User: What is the starting design, and how does it sit on its target, a tetratricopeptide repeat protein from Clostridium?

Target: MEKLILDNELSKVIHDLMHESNKEYNEGKYDKVIEILKKAWLKLPNPKENYSESYHLAQSICEAYILINNFEEAKKWSNEFSRCATFRIDSGERYFLAAKVLFGLERFDMAQKYFAVANKMSDGRCFEDEDDKYINFFKKSIIKD

Starting binder: MSVLEMLRAAGLKPAFYRARKRKRKSDGEIERYYILYFRDEDGDLTEHEITDEALRAAAARAQ

The predicted pose of the binder on its target:
Amino acid sequence: MEKLILDNELSKVIHDLMHESNKEYNEGKYDKVIEILKKAWLKLPNPKENYSESYHLAQSICEAYILINNFEEAKKWSNEFSRCATFRIDSGERYFLAAKVLFGLERFDMAQKYFAVANKMSDGRCFEDEDDKYINFFKKSIIKD
Amino acid sequence: MSVLEMLRAAGLKPAFYRARKRKRKSDGEIERYYILYFRDEDGDLTEHEITDEALRAAAARAQ
Repeated sequence: MEKLILDNELSKVIHDLMHESNKEYNEGKYDKVIEILKKAWLKLPNPKENYSESYHLAQSICEAYILINNFEEAKKWSNEFSRCATFRIDSGERYFLAAKVLFGLERFDMAQKYFAVANKMSDGRCFEDEDDKYINFFKKSIIKD
Repeated sequence: MSVLEMLRAAGLKPAFYRARKRKRKSDGEIERYYILYFRDEDGDLTEHEITDEALRAAAARAQ
């Protein structure tokens, strides 16, 4: 995958939108976070996936959908995230985000498998800074396995 | 003082940042932190975490 770099003018526009979304995130207004981040996504030139910003935008949109329990939309964005900036070294973040979505969809067999891959890739660090429900589920699932 | 103003006061110039929350291990309270993204010479984005508390302290020290 060819890595593309935003010109300075477009970079500023997209980064300013990301900063605007941070303010809404801090206020717990996750619907507004999604709205703003999708505006930034639309401004990415094609092919959108070739810009490093696509990785962070898709990840953040997906996470915001998880926070509002819209797991069907979160699934679409976890798929998009998996395609973004594949030139970037990844320590299991793609698998972990997909696992959280699968967990929310109650697809527990698949969630366990994805958490296991992310756990191996991250040497256990993927569960740090995350809701305890995910690591508690994972621990129970490997005991039964 | 806004997060961008604090970053500027602390001499930090990331390309962008993401706001995050987590449960702090020491006492279980929710803490705010930021992932700062710096663009290197190859155009790659590198990450650095800083807590809201640490950033505020750094910005205050620069005042």

Expert: The first strand of this 63-residue minibinder lies along the target helix bearing His15, His19, Asn22 and Tyr25. Its other strands reach the target's Asn26, Glu53 and His56, and the loop residues Lys3 and Arg88. All structures and binding effects here are computed predictions, not laboratory measurements.

User: What does M6A do in the binder's first helix?

Expert: M6A is predicted to boost binding greatly, and this variant becomes the parent. Neither Met6 nor Ala6 keeps steady contact with the target. Elsewhere, binder Phe16 gains packing against target Glu53, and binder Lys21 a hydrogen bond to target Tyr30. The effect looks indirect, perhaps a change in how the binder settles.

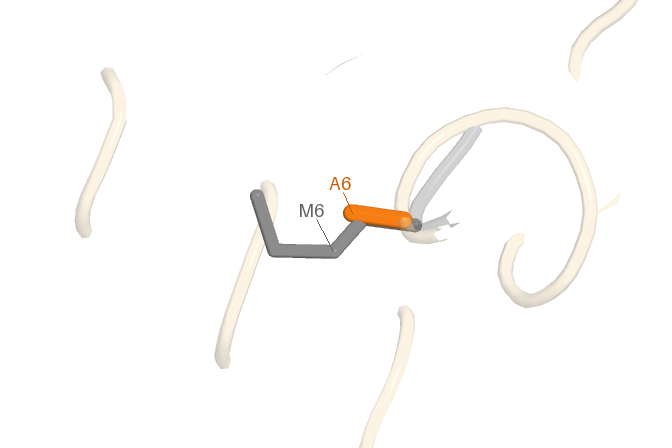
M6A, with no target residue near enough to draw; close-ups show old side chains in gray, new ones in orange and target residues in blue. Each close-up shows one of several predicted models, with close polar atoms joined by dashes; some don't hold up in repeat predictions, and the text doesn't count them.

User: And L45E, on the third strand?

Expert: Predicted binding is essentially unchanged, so the parent stays. Leu45 rests against target Ser52, whereas Glu45 packs and hydrogen-bonds with target His56 and forms a salt bridge with Arg88. Losses may offset these gains: binder Arg18 lets go of His56, and Phe16 of Glu53.

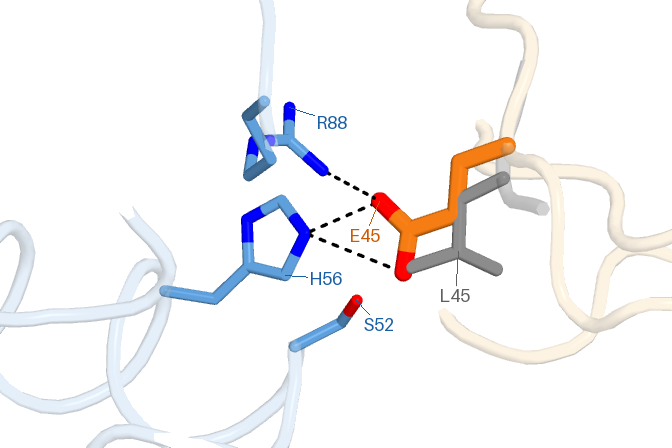
L45E with target Ser52, His56 and Arg88.

User: What happens with K21A?

Expert: It is predicted to be very damaging and is dropped. Lys21 lies against target Tyr25, bonds to it through the backbone and hydrogen-bonds to Tyr30. Alanine only grazes Tyr25, and binder Asp42 also loses its backbone bond to target Lys3. Lysine's long stem and polar tip probably suit this pair of tyrosines.

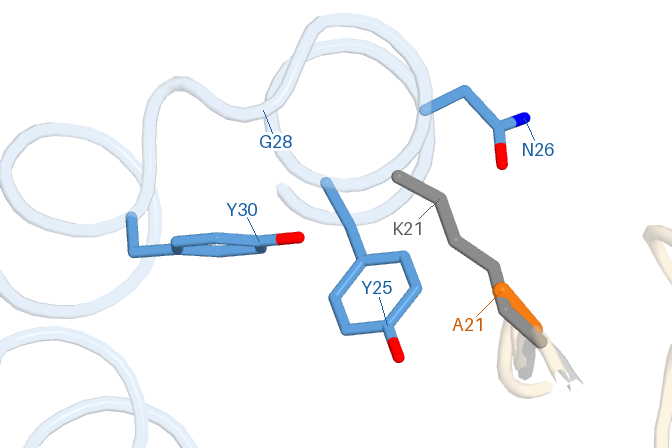
K21A with target Tyr25, Asn26, Gly28 and Tyr30.

User: How does D44Y fare?

Expert: D44Y is expected to reduce affinity sharply, and the parent stands. Asp44 forms a salt bridge with target Lys3, which neutral, bulky tyrosine cannot reproduce. The variant has no reliable modelled pose, so blaming the lost charge is an inference.

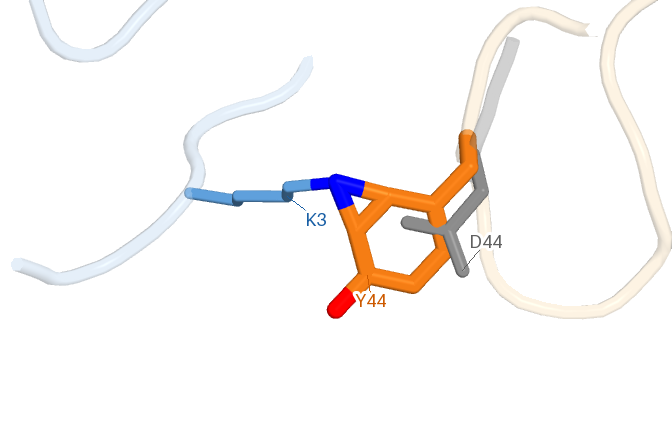
D44Y with target Lys3.

User: What about A19G?

Expert: Predicted binding is greatly reduced, so Ala19 stays. Its methyl group nestles against target Asn22 and Tyr25 while its backbone bonds to Asn22. Glycine removes the methyl and may loosen the strand, though the resulting complex is too uncertain to show this.

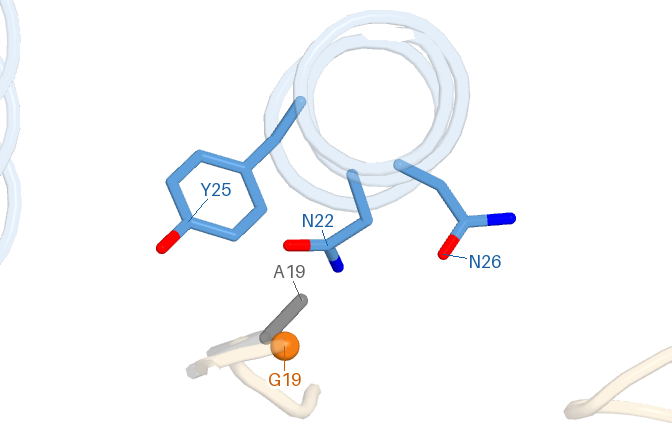
A19G with target Asn22, Tyr25 and Asn26.

User: What if Y17F and D42E come together?

Expert: The pair is predicted to diminish binding and is not kept. Like tyrosine, Phe17 packs against target His19 and Asn22 and keeps the backbone bond to Asn22. Glu42 loses the backbone bond Asp42 makes to target Lys3, and binder Arg18 loses its hydrogen bond to target His56. The visible local loss is at position 42, but neither mutation is tested alone.

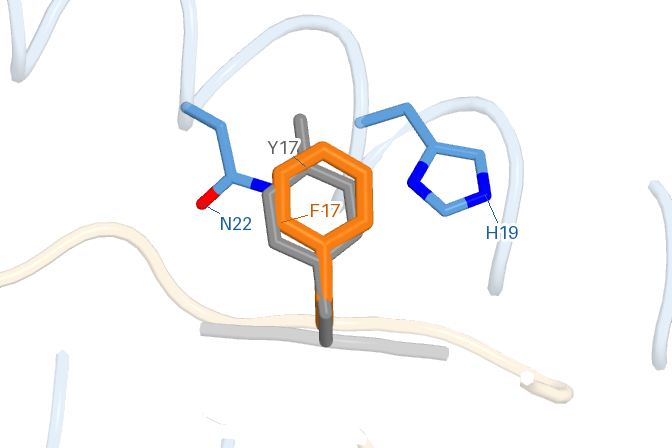
Y17F with target His19 and Asn22.

User: What does F16W do?

Expert: It is predicted to be severely damaging, so Phe16 is retained. That ring sits among target His15, Met18, Glu53 and His56. Tryptophan's larger ring may fit this spot less well, but no dependable pose emerges to confirm it.

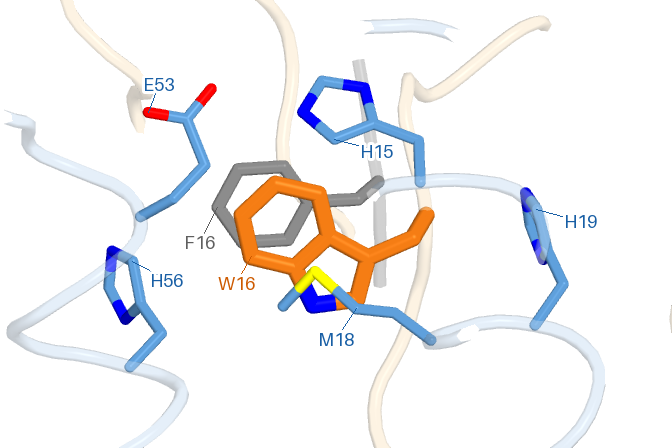
F16W with target His15, Met18, His19, Glu53 and His56.

User: And K21L with R39Y?

Expert: This variant is expected to reduce affinity greatly and is set aside. Leucine lacks the tip with which Lys21 bonds to target Tyr30, and tyrosine lacks the charge that pairs Arg39 with target Glu53. Either loss could matter, and the variant's placement on the target is uncertain.

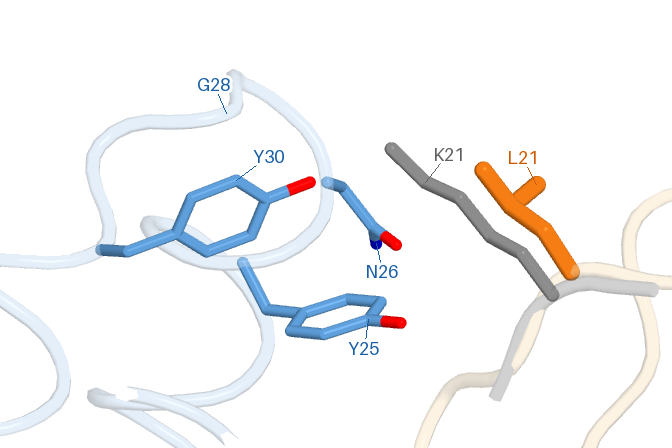
K21L with target Tyr25, Asn26, Gly28 and Tyr30.

User: What about R32H combined with L45E?

Expert: Predicted binding is improved, and both mutations enter the parent. His32 keeps the packing and a hydrogen bond with target Asn26, giving up arginine's bond to that residue's backbone, while binder Tyr34 gains a bond to Asn26. Glu45 trades leucine's contact with target Ser52 for bonds to His56 and Arg88. Binder Phe16, Lys23 and Glu47 lose contacts with target Glu53, Asp132 and Arg88, respectively. Since L45E alone makes little difference, the gain may come from His32 or from the combination.

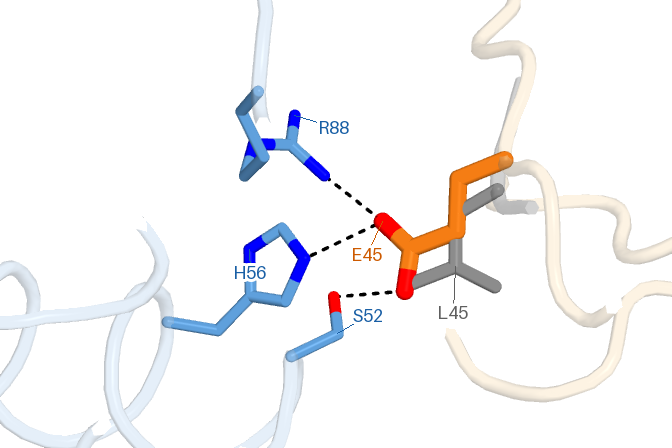
L45E, made alongside R32H, with target Ser52, His56 and Arg88.

User: What does E45G do to this parent?

Expert: E45G is predicted to diminish binding, so Glu45 stays. Glycine loses the bonds to target His56 and Arg88, although binder Glu47 picks up Arg88. Given that leucine and glutamate fare alike earlier, the cost may lie in having no side chain to meet the target, or in a floppier strand.

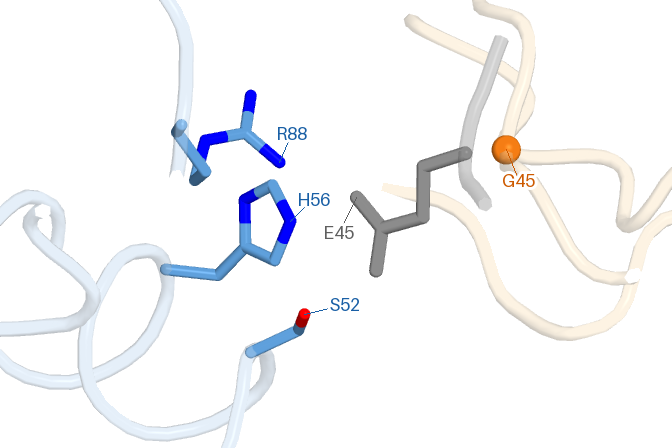
E45G with target Ser52, His56 and Arg88.

User: How about F16W together with E45R?

Expert: Predicted binding is sharply reduced, and neither is carried forward. Trp16 still touches target His15, Met18 and His56, exchanging His19 for Glu53. Arg45 replaces the bonds to His56 and Arg88 with a positive charge near Arg88. Binder Arg18 loses target His56 and Ser60, and binder Arg20 approaches the like-charged target Lys100. Repulsion is plausible, but F16W is already predicted to be damaging alone, so arginine's share is unclear.

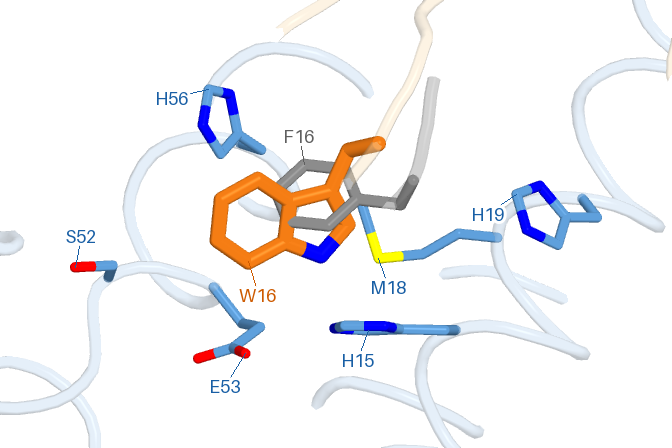
F16W with target His15, Met18, His19, Ser52, Glu53 and His56.

User: And A19P with E45L?

Expert: Together they are predicted to be highly damaging and are discarded. Pro19 still packs against target Asn22 and Tyr25, but the backbone bond to Asn22 disappears, consistent with proline having no amide hydrogen. Leu45 leaves target His56 and Arg88 for Ser52. Binder His32 and Tyr34 both release target Asn26, though binder Tyr17 gains a backbone bond to His19. Proline is a plausible cause, but is not isolated.

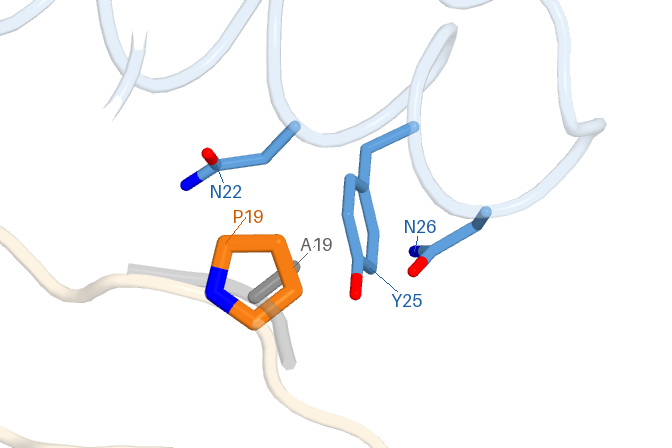
A19P with target Asn22, Tyr25 and Asn26.

User: What happens with L4S?

Expert: L4S is expected to reduce affinity, so Leu4 remains. Leucine reaches from the binder's first helix to pack against target His19, while small, polar serine makes no lasting contact. Binder Arg18 also loses its bond to target His56. Nonpolar bulk probably helps cover His19.

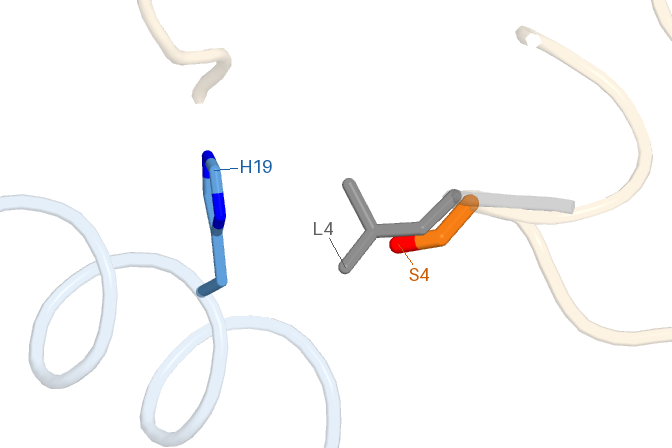
L4S with target His19.

User: What about D42K and G43T?

Expert: They are predicted to diminish binding greatly, leaving the parent as it is. Asp42 and Gly43 only brush target Lys3 and Ile5, and their replacements brush Lys3 alone. Binder Arg18 loses target His56 and Tyr34 loses Asn26, while binder Asp44 gains Ser52 and Glu47 gains Arg88. The slight local contacts explain little; added positive charge near Lys3 or a strained turn might be responsible.

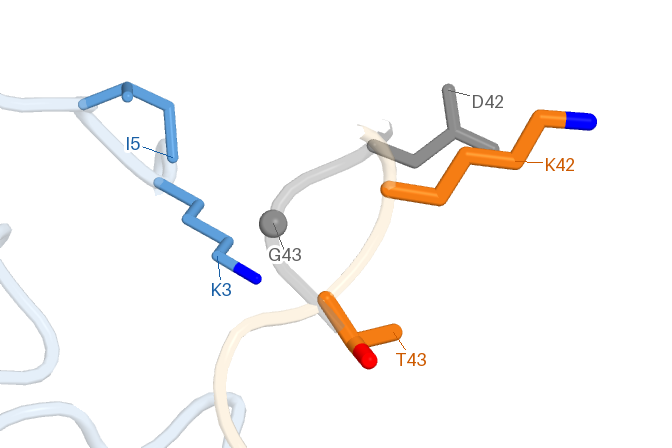
D42K and G43T with target Lys3 and Ile5.

User: What does R20F do?

Expert: R20F is predicted to be advantageous and joins the parent. Arg20's salt bridge with target Glu130 goes, and Phe20 only skims Tyr25. Binder Tyr17 gains a backbone bond to target His19 and Glu47 a salt bridge with Arg88, while binder Arg18 loses its bridge to Glu63. Phenylalanine's own contact hardly explains the gain; it may help the strand settle against the helix.

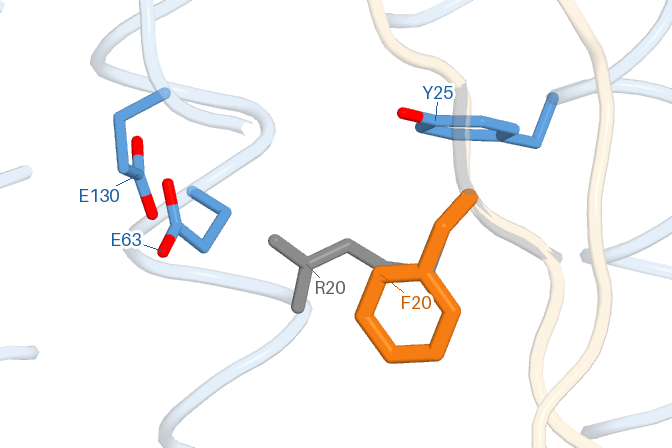
R20F with target Tyr25, Glu63 and Glu130.

User: And R22Y?

Expert: Predicted binding is greatly reduced, so Arg22 is kept. It packs against target Asp129 and forms a salt bridge with it. Tyrosine cannot supply that charge, a likely reason, although the variant yields no trustworthy pose.

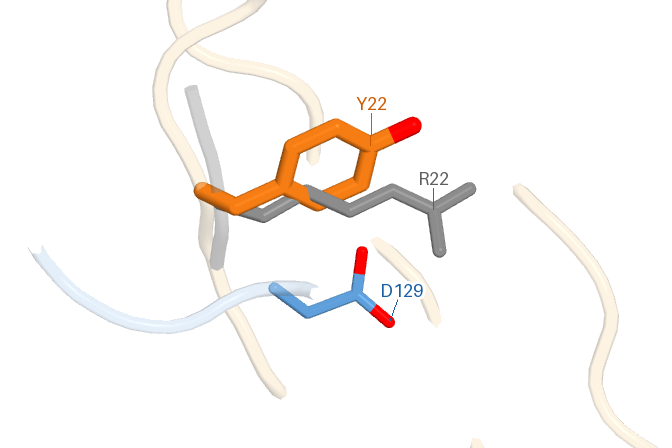
R22Y laid onto the parent's pose, with target Asp129.

User: Which design comes out best overall?

Expert: The one carrying M6A, R20F, R32H and L45E. Its predicted binding is greatly improved over the start, and its interface is modelled with confidence.

Final binder: MSVLEALRAAGLKPAFYRAFKRKRKSDGEIEHYYILYFRDEDGDETEHEITDEALRAAAARAQ

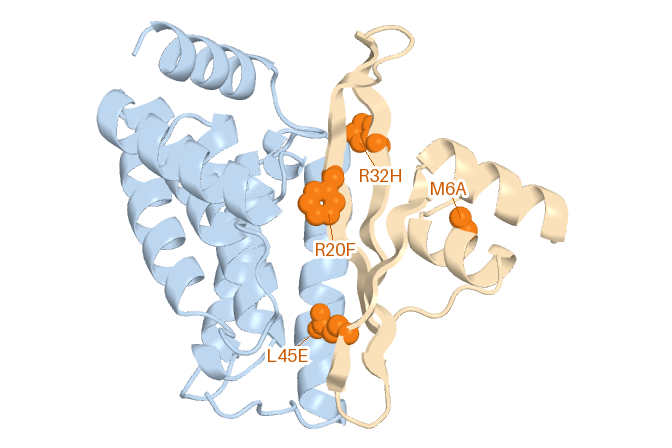
The whole final complex, with the target pale blue, the binder pale orange and side chains that differ from the start as orange spheres.

User: So what does this target want from a binder?

Expert: The predictions favor a strand held against the target helix by backbone hydrogen bonds from binder positions 15, 17, 19 and 21. Along it, they favor phenylalanine at 16 among target His15, Met18 and His56, alanine at 19 against Asn22 and Tyr25, and lysine at 21 reaching Tyr25 and Tyr30. Binder Leu4 and Tyr17 cover target His19, Arg18 bonds to target His56, Gln59 and Ser60, and His32 and Tyr34 meet target Asn26.

Around this core, the favored design matches charges: binder Arg22 with target Asp129, Arg39 with Glu53, Asp44 with Lys3, and Glu45 and Glu47 with Arg88. Not every salt bridge is needed, since phenylalanine is preferred to arginine at 20, and alanine at 6 appears to help without touching the target.

The predictions argue against tryptophan at 16, glycine at 19 or 45, shrinking Leu4 or Lys21, and tyrosine at 22 or 44. With less certainty, because these come only in paired mutations, they also disfavor proline at 19, changes to Asp42 and Gly43, and positive charge facing the target's Lys3 or Arg88.